The binder covered a largely hydrophobic surface at the C-terminal end of the target, where helices lined with leucine and isoleucine were edged by polar side chains. The target was a tetratricopeptide repeat protein from an unclassified Acinetobacter, possibly a single domain of it, and the binder was a helical minibinder of 78 residues. Every structure and every effect on binding described here was a computer prediction, and none was measured.

Target sequence: MLKPKSVGLGNLVAINNLADKYEYGLDVPLDLDMAIELYQQVAGQVIVADLSLGRMYLEGRGVERDLASARKHLNVVLDARISRTDEMRVEAMQLIASFTEDNPLQQAQYFLKNARDYSIDQINDQIRKIDSFYI

Starting binder sequence: SREKLRKAFKEVKEELAANISKFPTVEDVQKEYLKYAEEVRERLRGEFTEEEFEYFATKRHLLLHREFVKYQEAKARQ

Predicted starting complex, target first:
Amino acid sequence: MLKPKSVGLGNLVAINNLADKYEYGLDVPLDLDMAIELYQQVAGQVIVADLSLGRMYLEGRGVERDLASARKHLNVVLDARISRTDEMRVEAMQLIASFTEDNPLQQAQYFLKNARDYSIDQINDQIRKIDSFYI
Amino acid sequence: SREKLRKAFKEVKEELAANISKFPTVEDVQKEYLKYAEEVRERLRGEFTEEEFEYFATKRHLLLHREFVKYQEAKARQ
Repeated sequence: MLKPKSVGLGNLVAINNLADKYEYGLDVPLDLDMAIELYQQVAGQVIVADLSLGRMYLEGRGVERDLASARKHLNVVLDARISRTDEMRVEAMQLIASFTEDNPLQQAQYFLKNARDYSIDQINDQIRKIDSFYI
Repeated sequence: SREKLRKAFKEVKEELAANISKFPTVEDVQKEYLKYAEEVRERLRGEFTEEEFEYFATKRHLLLHREFVKYQEAKARQ
């Protein structure tokens, strides 16, 4: 049922539902590689797939952690024409906010705003972290 | 481009570091740095992503902060 012939919206949703089953091991053995492959087939068209991929890239679940890919997919959710109170939009906003706080650059900026008592070693740690993150 | 941004913030940091003795507190250094950082943003508007800007701005701010701490430690030993 993964054939590329005349693919309708119902077929795309079915692919997403199958991906979800593989991601969580629902009625099939858990298989994150299969889940990701299926989500990628429908990402951009089935918005919940972008939310799932965004989460997986953020957590490094089944793929190497990649904040740029996470941000890309989560922005697809935020740009979708859905209600501001839709649970998918709310979750995408929360996920982006979470790695903004976990972002070494944002942490360094917070550090600088509170810079009254920090040692040279603490400053060097911040420099190392942002360089490792942004190369 | 990234090179213009890197050079601009390097120059801001170097100028302020050369005058580090004129700042009584780290907050005074930070205030002046942020003023110049906004001038860089306006001068180079449209030539960078926000992430590129924040990286170079934050890196040079950390380097300047480190210079201030070194200066204060050296001053305290006199």

Below, residues numbered above 100 belong to the target, and lower numbers to the binder unless stated otherwise. Most starting contacts came from the binder's third helix, with Leu62 at the centre, Tyr55 toward one end and Arg66 toward the other. The second helix touched the edge of the patch. Each variant was built on the best design so far, the incumbent, and compared with it.

The first variant had aspartate in place of Glu52, valine in place of Leu63 and leucine in place of His65. According to the prediction, it bound much worse than the starting design. In the third helix, Leu63 had rested on Ile127 and His65 on Leu112, Ala115 and Ile123, while Glu52 had no lasting partner. The variant could not be placed reliably on the target, so no swap could be singled out.

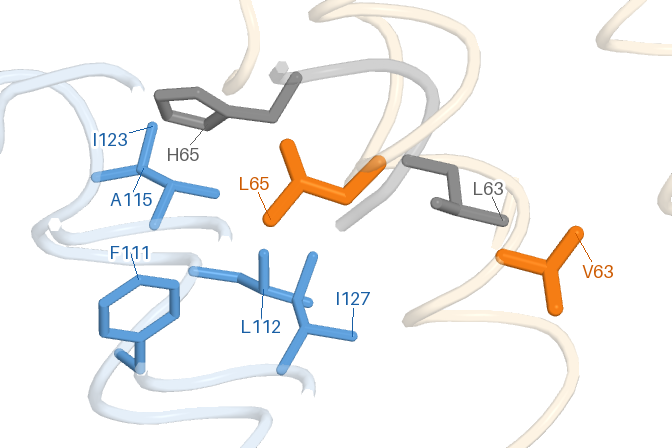
Leucine in place of His65 and valine in place of Leu63 near Leu112, Ala115, Ile123 and Ile127, with old side chains gray, new ones orange and target residues blue. Dashes in these pictures mark polar contacts in a single prediction; the text goes by what most predictions agree on, which may be fewer bonds.

With isoleucine in place of Val26 and asparagine in place of Arg66, the binder was predicted to hold far less tightly. Position 26, in the second helix, shifted from Ala115 to Arg116. Asn66 kept the hydrogen bond to Asn124 and the contact with Ile123 but no longer reached Ile120. Preserving that hydrogen bond was evidently not enough.

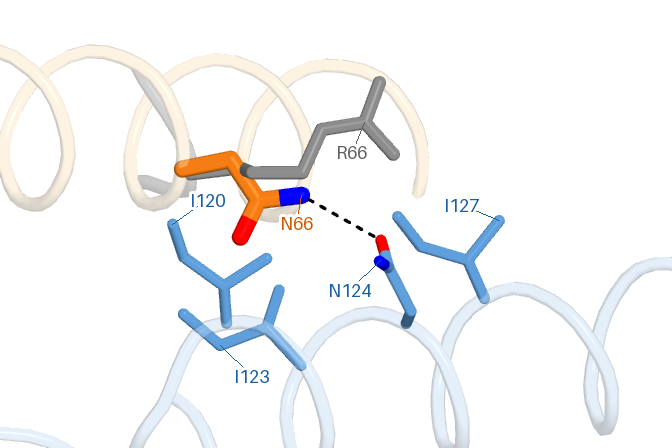
Asparagine in place of Arg66, with the target's Ile120, Ile123, Asn124 and Ile127.

Leucine in place of Val26, glutamine in place of Glu54 and arginine in place of Tyr55 were assessed together, and computed binding was about as strong as the incumbent's. Leu26 still met Ala115, and Gln54 still hydrogen-bonded to Gln109. Arg55 kept Tyr134 but gave up the tyrosine's packing against Leu105 and Ile130 and its hydrogen bond to Asp131, which suggested that these were dispensable.

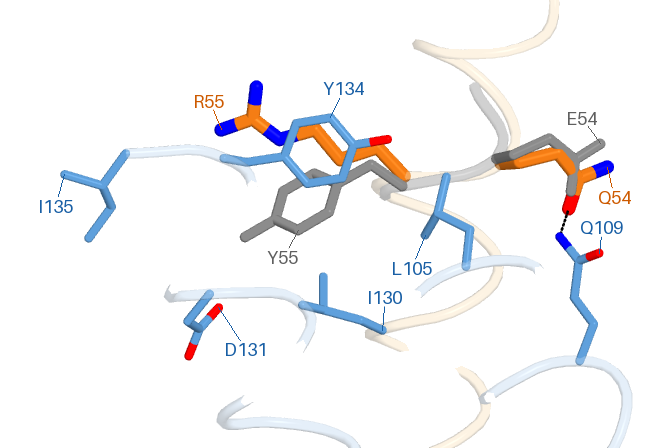
Arginine in place of Tyr55 and glutamine in place of Glu54, with the target's Leu105, Gln109, Asp131 and Tyr134.

Leucine in place of Gln30, phenylalanine in place of Leu63 and phenylalanine in place of Glu73 were expected to weaken binding greatly. Leu30, whose side chain cannot hydrogen-bond, lost the glutamine's link to the backbone of Leu112. Phe63 stayed on Ile127, and Phe73 lost a marginal contact with Ile120. These small changes did not clearly account for so large a drop.

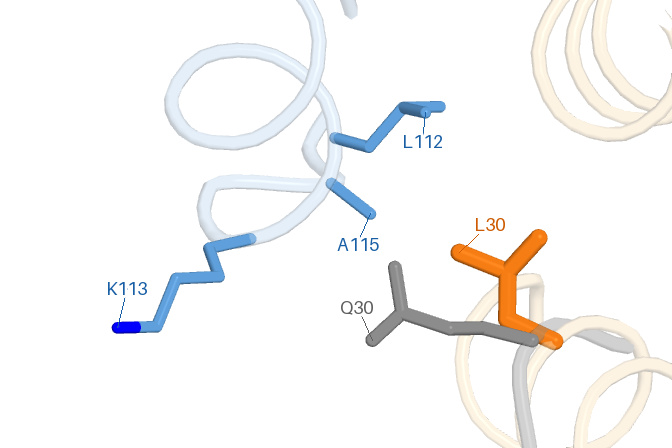
Leucine in place of Gln30, with the target's Leu112, Lys113 and Ala115.

Given arginine in place of Glu51 and tyrosine in place of Leu62, the model expected sharply diminished binding. Glu51 had packed against Tyr134 and hydrogen-bonded to it, and Leu62 had nestled among Phe111, Leu112, Ile123, Gln126 and Ile127. No trustworthy arrangement emerged for the variant. Burying a hydroxyl in that mostly nonpolar pocket may have been costly, though the arginine could have contributed.

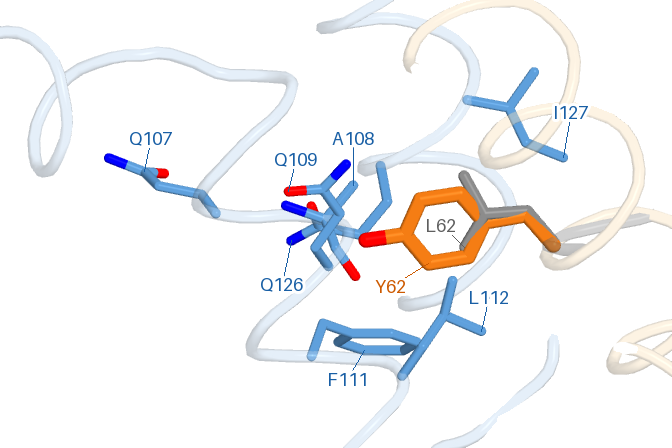
Tyrosine in place of Leu62, laid onto the earlier design's pose, with the target's Phe111, Leu112, Gln126 and Ile127.

The model estimated that aspartate in place of Gln30, histidine in place of Tyr55 and methionine in place of Glu73 left binding essentially unchanged. Asp30 only grazed Leu112, as Met73 did Ile120. His55 retained Leu105 and Tyr134 but not Ile130 or Asp131. Meanwhile His65 left Ile123 and hydrogen-bonded to Tyr118, against which it and Val69 now packed, perhaps offsetting the losses.

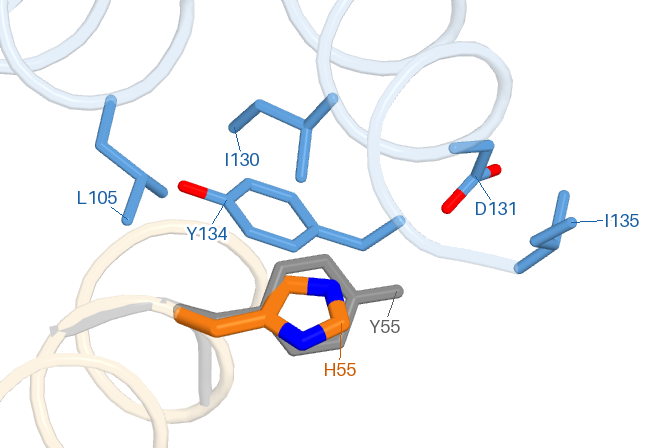
Histidine in place of Tyr55, with the target's Leu105, Ile130, Asp131 and Tyr134.

A variant with isoleucine in place of Glu51, tryptophan in place of Leu62 and tyrosine in place of Lys70 was predicted to bind about as well as the incumbent. Trp62 kept all the leucine's partners, added Ala108, Tyr118 and Ile130, and hydrogen-bonded to the backbone of Ala108. Ile51 traded Tyr134 for Leu105, and Tyr70 stayed on Ile120, which Arg66 released. The pocket apparently had room for a large ring, although the extra contacts brought no net gain.

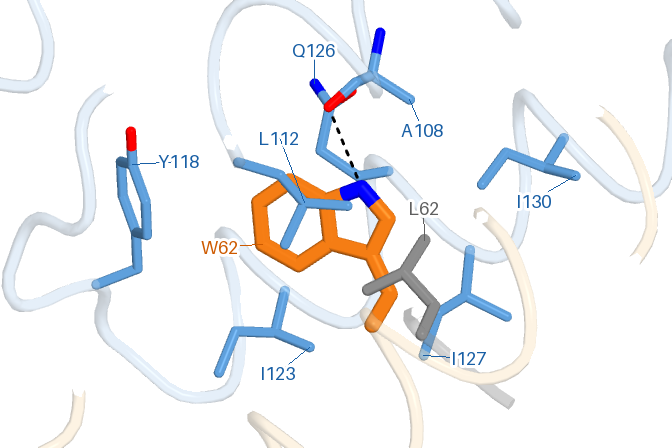
Tryptophan in place of Leu62, with the target's Ala108, Leu112, Tyr118, Ile123, Ile127 and Ile130.

Following the swaps to tryptophan in place of Val26, serine in place of Leu62 and leucine in place of His65, predicted binding was much looser. The complex was too uncertain for new contacts to be read. A small, polar serine would leave the leucine's pocket largely empty, a plausible cause that could not be separated from the other swaps.

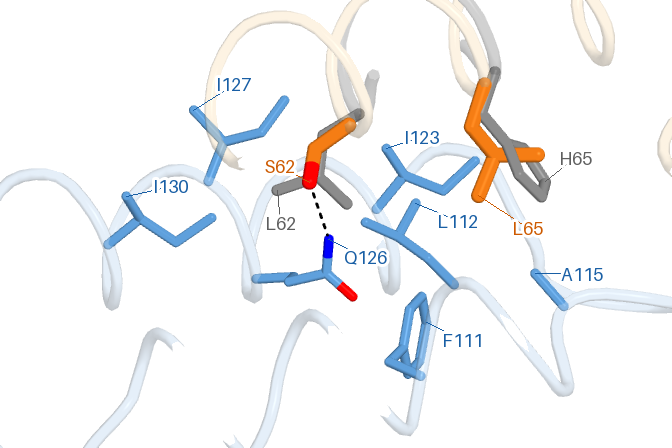
Serine in place of Leu62 and leucine in place of His65, with the target's Phe111, Leu112, Ala115, Ile123 and Ile127.

The variant carrying alanine in place of Glu51, tyrosine in place of Arg66 and glutamine in place of Glu73 was computed to bind less strongly than the incumbent. Ala51 lost the hydrogen bond to Tyr134 and merely brushed it. Tyr66 lay against Ile120, Ile123 and Asn124 without the arginine's hydrogen bond, while Gln73 remained peripheral. The lost polar links may together have outweighed the ring's packing.

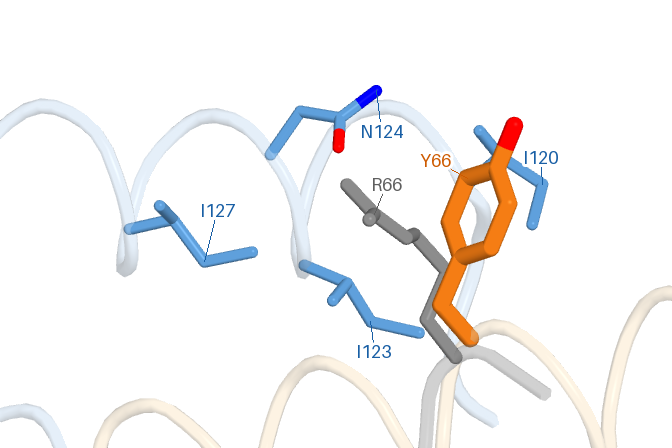
Tyrosine in place of Arg66, with the target's Ile120, Ile123, Asn124 and Ile127.

Leucine in place of Gln30, valine in place of Tyr55 and leucine in place of Thr58 were expected to weaken binding severely. Leu30 lost hold of the target, and Val55 kept only Leu105 and Tyr134. Thr58 had fitted against Leu105 and Ala108 while hydrogen-bonding to Gln109. Leu58 touched Leu105 and Gln109 but lost both Ala108 and the bond, so this spot may have suited a compact, polar side chain.

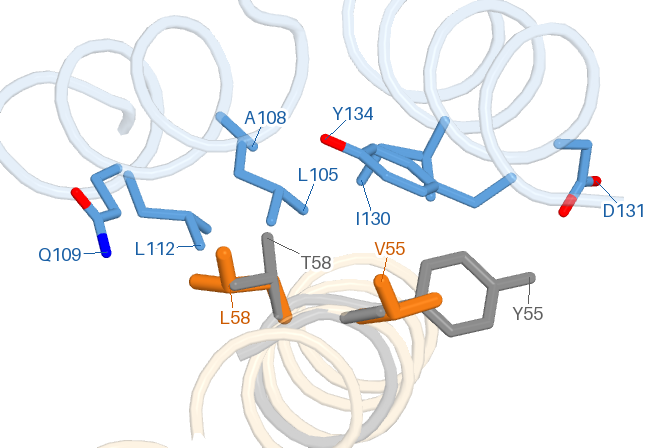
Leucine in place of Thr58 and valine in place of Tyr55, with the target's Leu105, Ala108, Gln109 and Tyr134.

Given aspartate in place of Glu27, aspartate in place of Glu51 and glutamate in place of Tyr55, the model expected diminished binding. The shorter acids gave up the salt bridge to Arg116 and the hydrogen bond to Tyr134, respectively. Glu55 kept only Tyr134 and may have been repelled by nearby Asp131. Gln30 also lost its bond to Leu112, although Val69 gained Ile123.

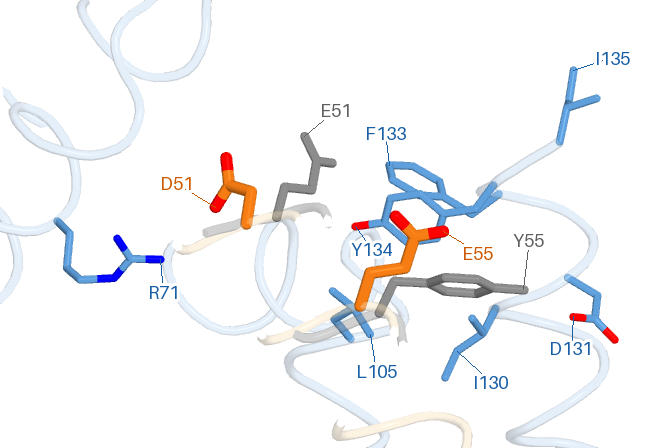
Glutamate in place of Tyr55 and aspartate in place of Glu51, with the target's Leu105, Asp131 and Tyr134.

The model estimated that isoleucine in place of Tyr55 and leucine in place of His65 boosted binding, and this variant became the incumbent. Ile55 kept only Tyr134, while Leu65 left Leu112 and Ala115 to lie against Tyr118 and Ile123, a nonpolar setting suited to leucine. Val26 gained Tyr118, and Leu5 and Arg6 in the first helix reached Ile135. Glu27 lost its salt bridge, Gln30 its hydrogen bond and Glu51 its packing on Tyr134, so the binder seemed to have resettled. Leu65 alone was therefore unlikely to explain the earlier setbacks that included it.

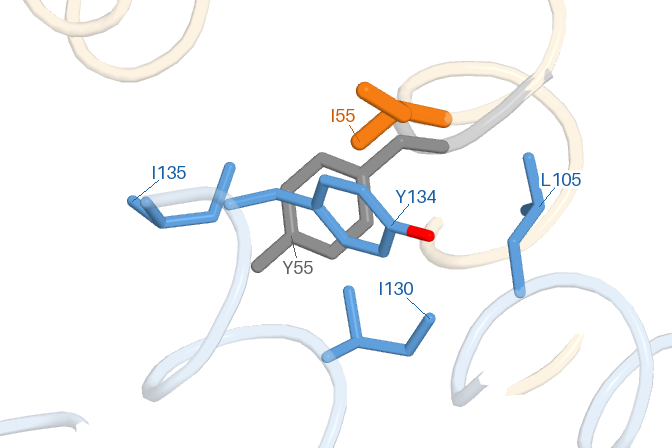
Isoleucine in place of Tyr55, with the old binder laid onto the new pose, beside the target's Leu105, Ile130, Tyr134 and Ile135.

According to the prediction, glutamate in place of Gln30, tyrosine in place of Arg60 and glutamate in place of Lys70 gave better binding than the incumbent, and all were carried forward. Positions 30 and 60 had no stable contact before or after, and Glu70 leaned on Ile120 as the lysine had. Phe56 picked up Ile135 as Leu5 and Arg6 released it, Leu63 settled on Ile127, and Thr58 lost its bond to Gln109. The swapped residues' own contacts did not explain the gain.

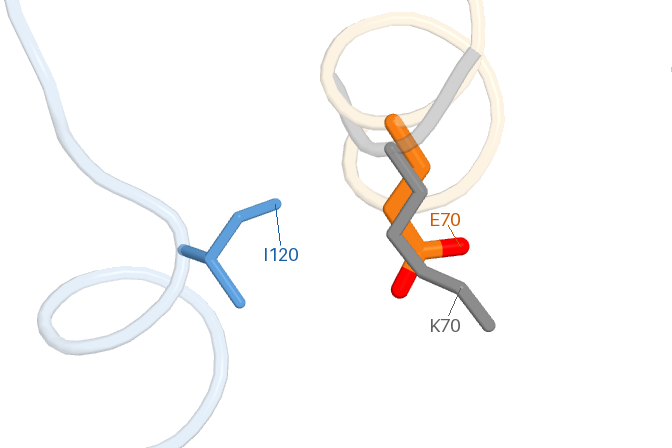
Glutamate in place of Lys70, with the target's Ile120.

With tyrosine in place of Arg2, lysine in place of Ile55 and valine in place of His61, the binder was predicted to hold much less tightly. Tyr2 lost the hydrogen bond that the arginine had by now formed to the backbone of Tyr134. Ile55 had come to touch Leu105, Tyr134 and Ile135, whereas Lys55 met only Tyr134. Val61 stayed on Leu112, but Phe56 lost Ile135, and Leu65 and Val69 lost Ile123. Both ends of the interface appeared to loosen.

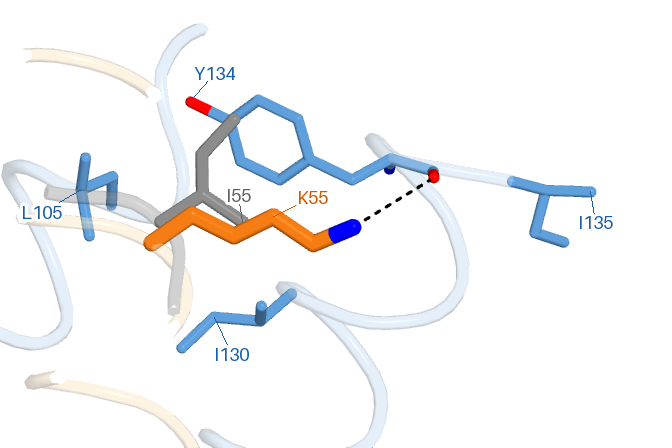
Lysine in place of Ile55, with the target's Leu105, Ile130, Tyr134 and Ile135.

Methionine in place of Leu62 and valine in place of Glu73 gave a variant computed to bind far less strongly. Met62 gained Ala108 and kept Leu112, Gln126 and Ile127, but lost Phe111 and Ile123. Val73 lost a glancing contact with Ile120. Since leucine and tryptophan both reached Phe111 and Ile123, shape probably mattered here as well as hydrophobicity.

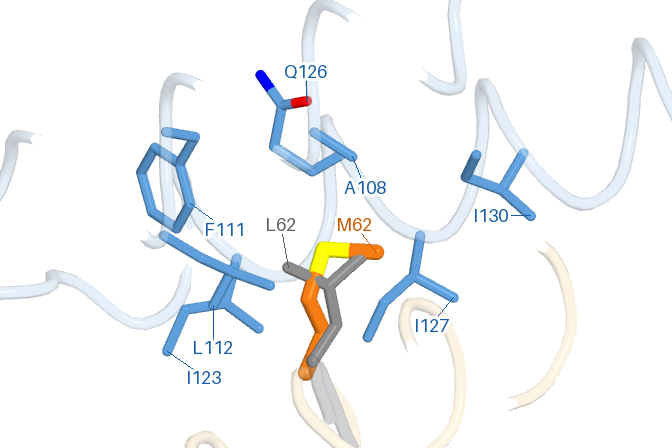
Methionine in place of Leu62, with the target's Ala108, Phe111, Leu112, Ile123 and Ile127.

Histidine in place of Glu30, serine in place of Thr49 and tyrosine in place of Phe56 were expected to improve binding, and the variant took over as incumbent. Where the glutamate had found no partner, His30 hydrogen-bonded to Tyr118 and the backbone of Leu112, as suits a ring able to donate and accept such bonds. Tyr56 stayed on Ile135, Ser49 sat in a loop without target contact, and Thr58 regained its bond to Gln109. His30 was the likeliest contributor, though it was not tested alone.

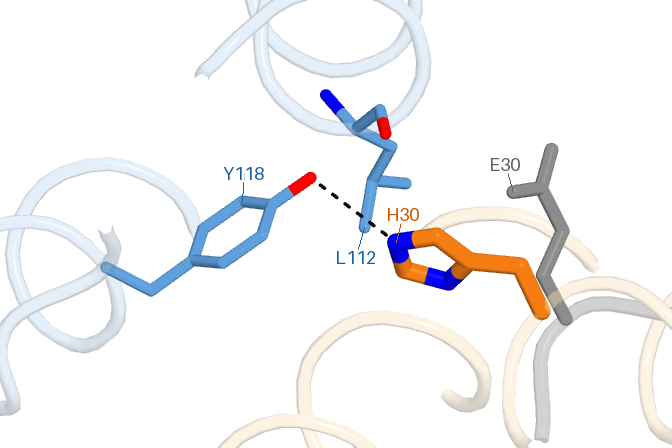
Histidine in place of Glu30, with the target's Leu112 and Tyr118.

Given isoleucine in place of Glu54, phenylalanine in place of Arg66 and isoleucine in place of Val69, the model expected greatly diminished binding and found no dependable placement. Glu54 had touched Leu105, Arg66 had touched Ile123, and Val69 had lain against Ile120 and Ile123. The new side chains could not replace the hydrogen bonds from Glu54 to Gln109 and from Arg66 to Asn124, which may have helped fix the helix in register.

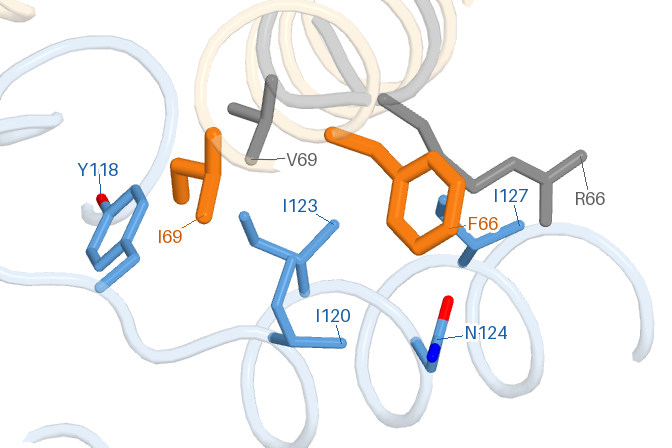
Phenylalanine in place of Arg66 and isoleucine in place of Val69, with the target's Tyr118, Ile120, Ile123 and Asn124.

The best design overall carried His30, Ser49, Ile55, Tyr56, Tyr60, Leu65 and Glu70. It was predicted to bind far better than the starting design, with a confidently modelled interface.

Final binder sequence: SREKLRKAFKEVKEELAANISKFPTVEDVHKEYLKYAEEVRERLRGEFSEEEFEIYATKYHLLLLREFVEYQEAKARQ

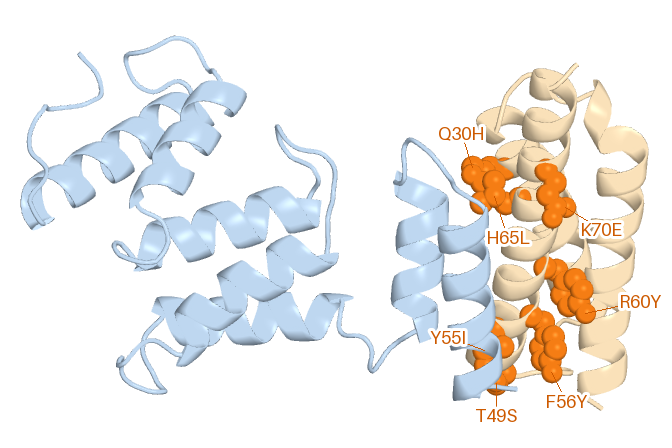
The whole final complex, with the target pale blue, the binder pale orange and side chains that differ from the start as orange spheres.

Taken together, the predictions favored a binder helix with a hydrophobic core: leucine at 62 reaching both Phe111 and Ile123, Leu63 on Ile127, Leu65 against Tyr118 and Ile123, and Val69 on Ile120 and Ile123. Tryptophan was tolerated at 62. At the target's tip they favored isoleucine at 55 and an aromatic ring at 56 against Ile135. Around this core they favored hydrogen-bonding side chains: Glu54 and Thr58 for Gln109, Arg66 for Asn124, His30 for Tyr118 and the Leu112 backbone, and Arg2 for the Tyr134 backbone. Lys59 supplied a salt bridge to Asp131 but was never varied.

The predictions disfavored variants with serine, methionine or tyrosine at 62, with valine, glutamate or lysine at 55, or with any tested replacement for Leu63 or Arg66. They also disfavored those with purely hydrophobic side chains at the polar positions 30, 54 and 58. Because swaps always came in groups, these preferences remained inferences about individual positions.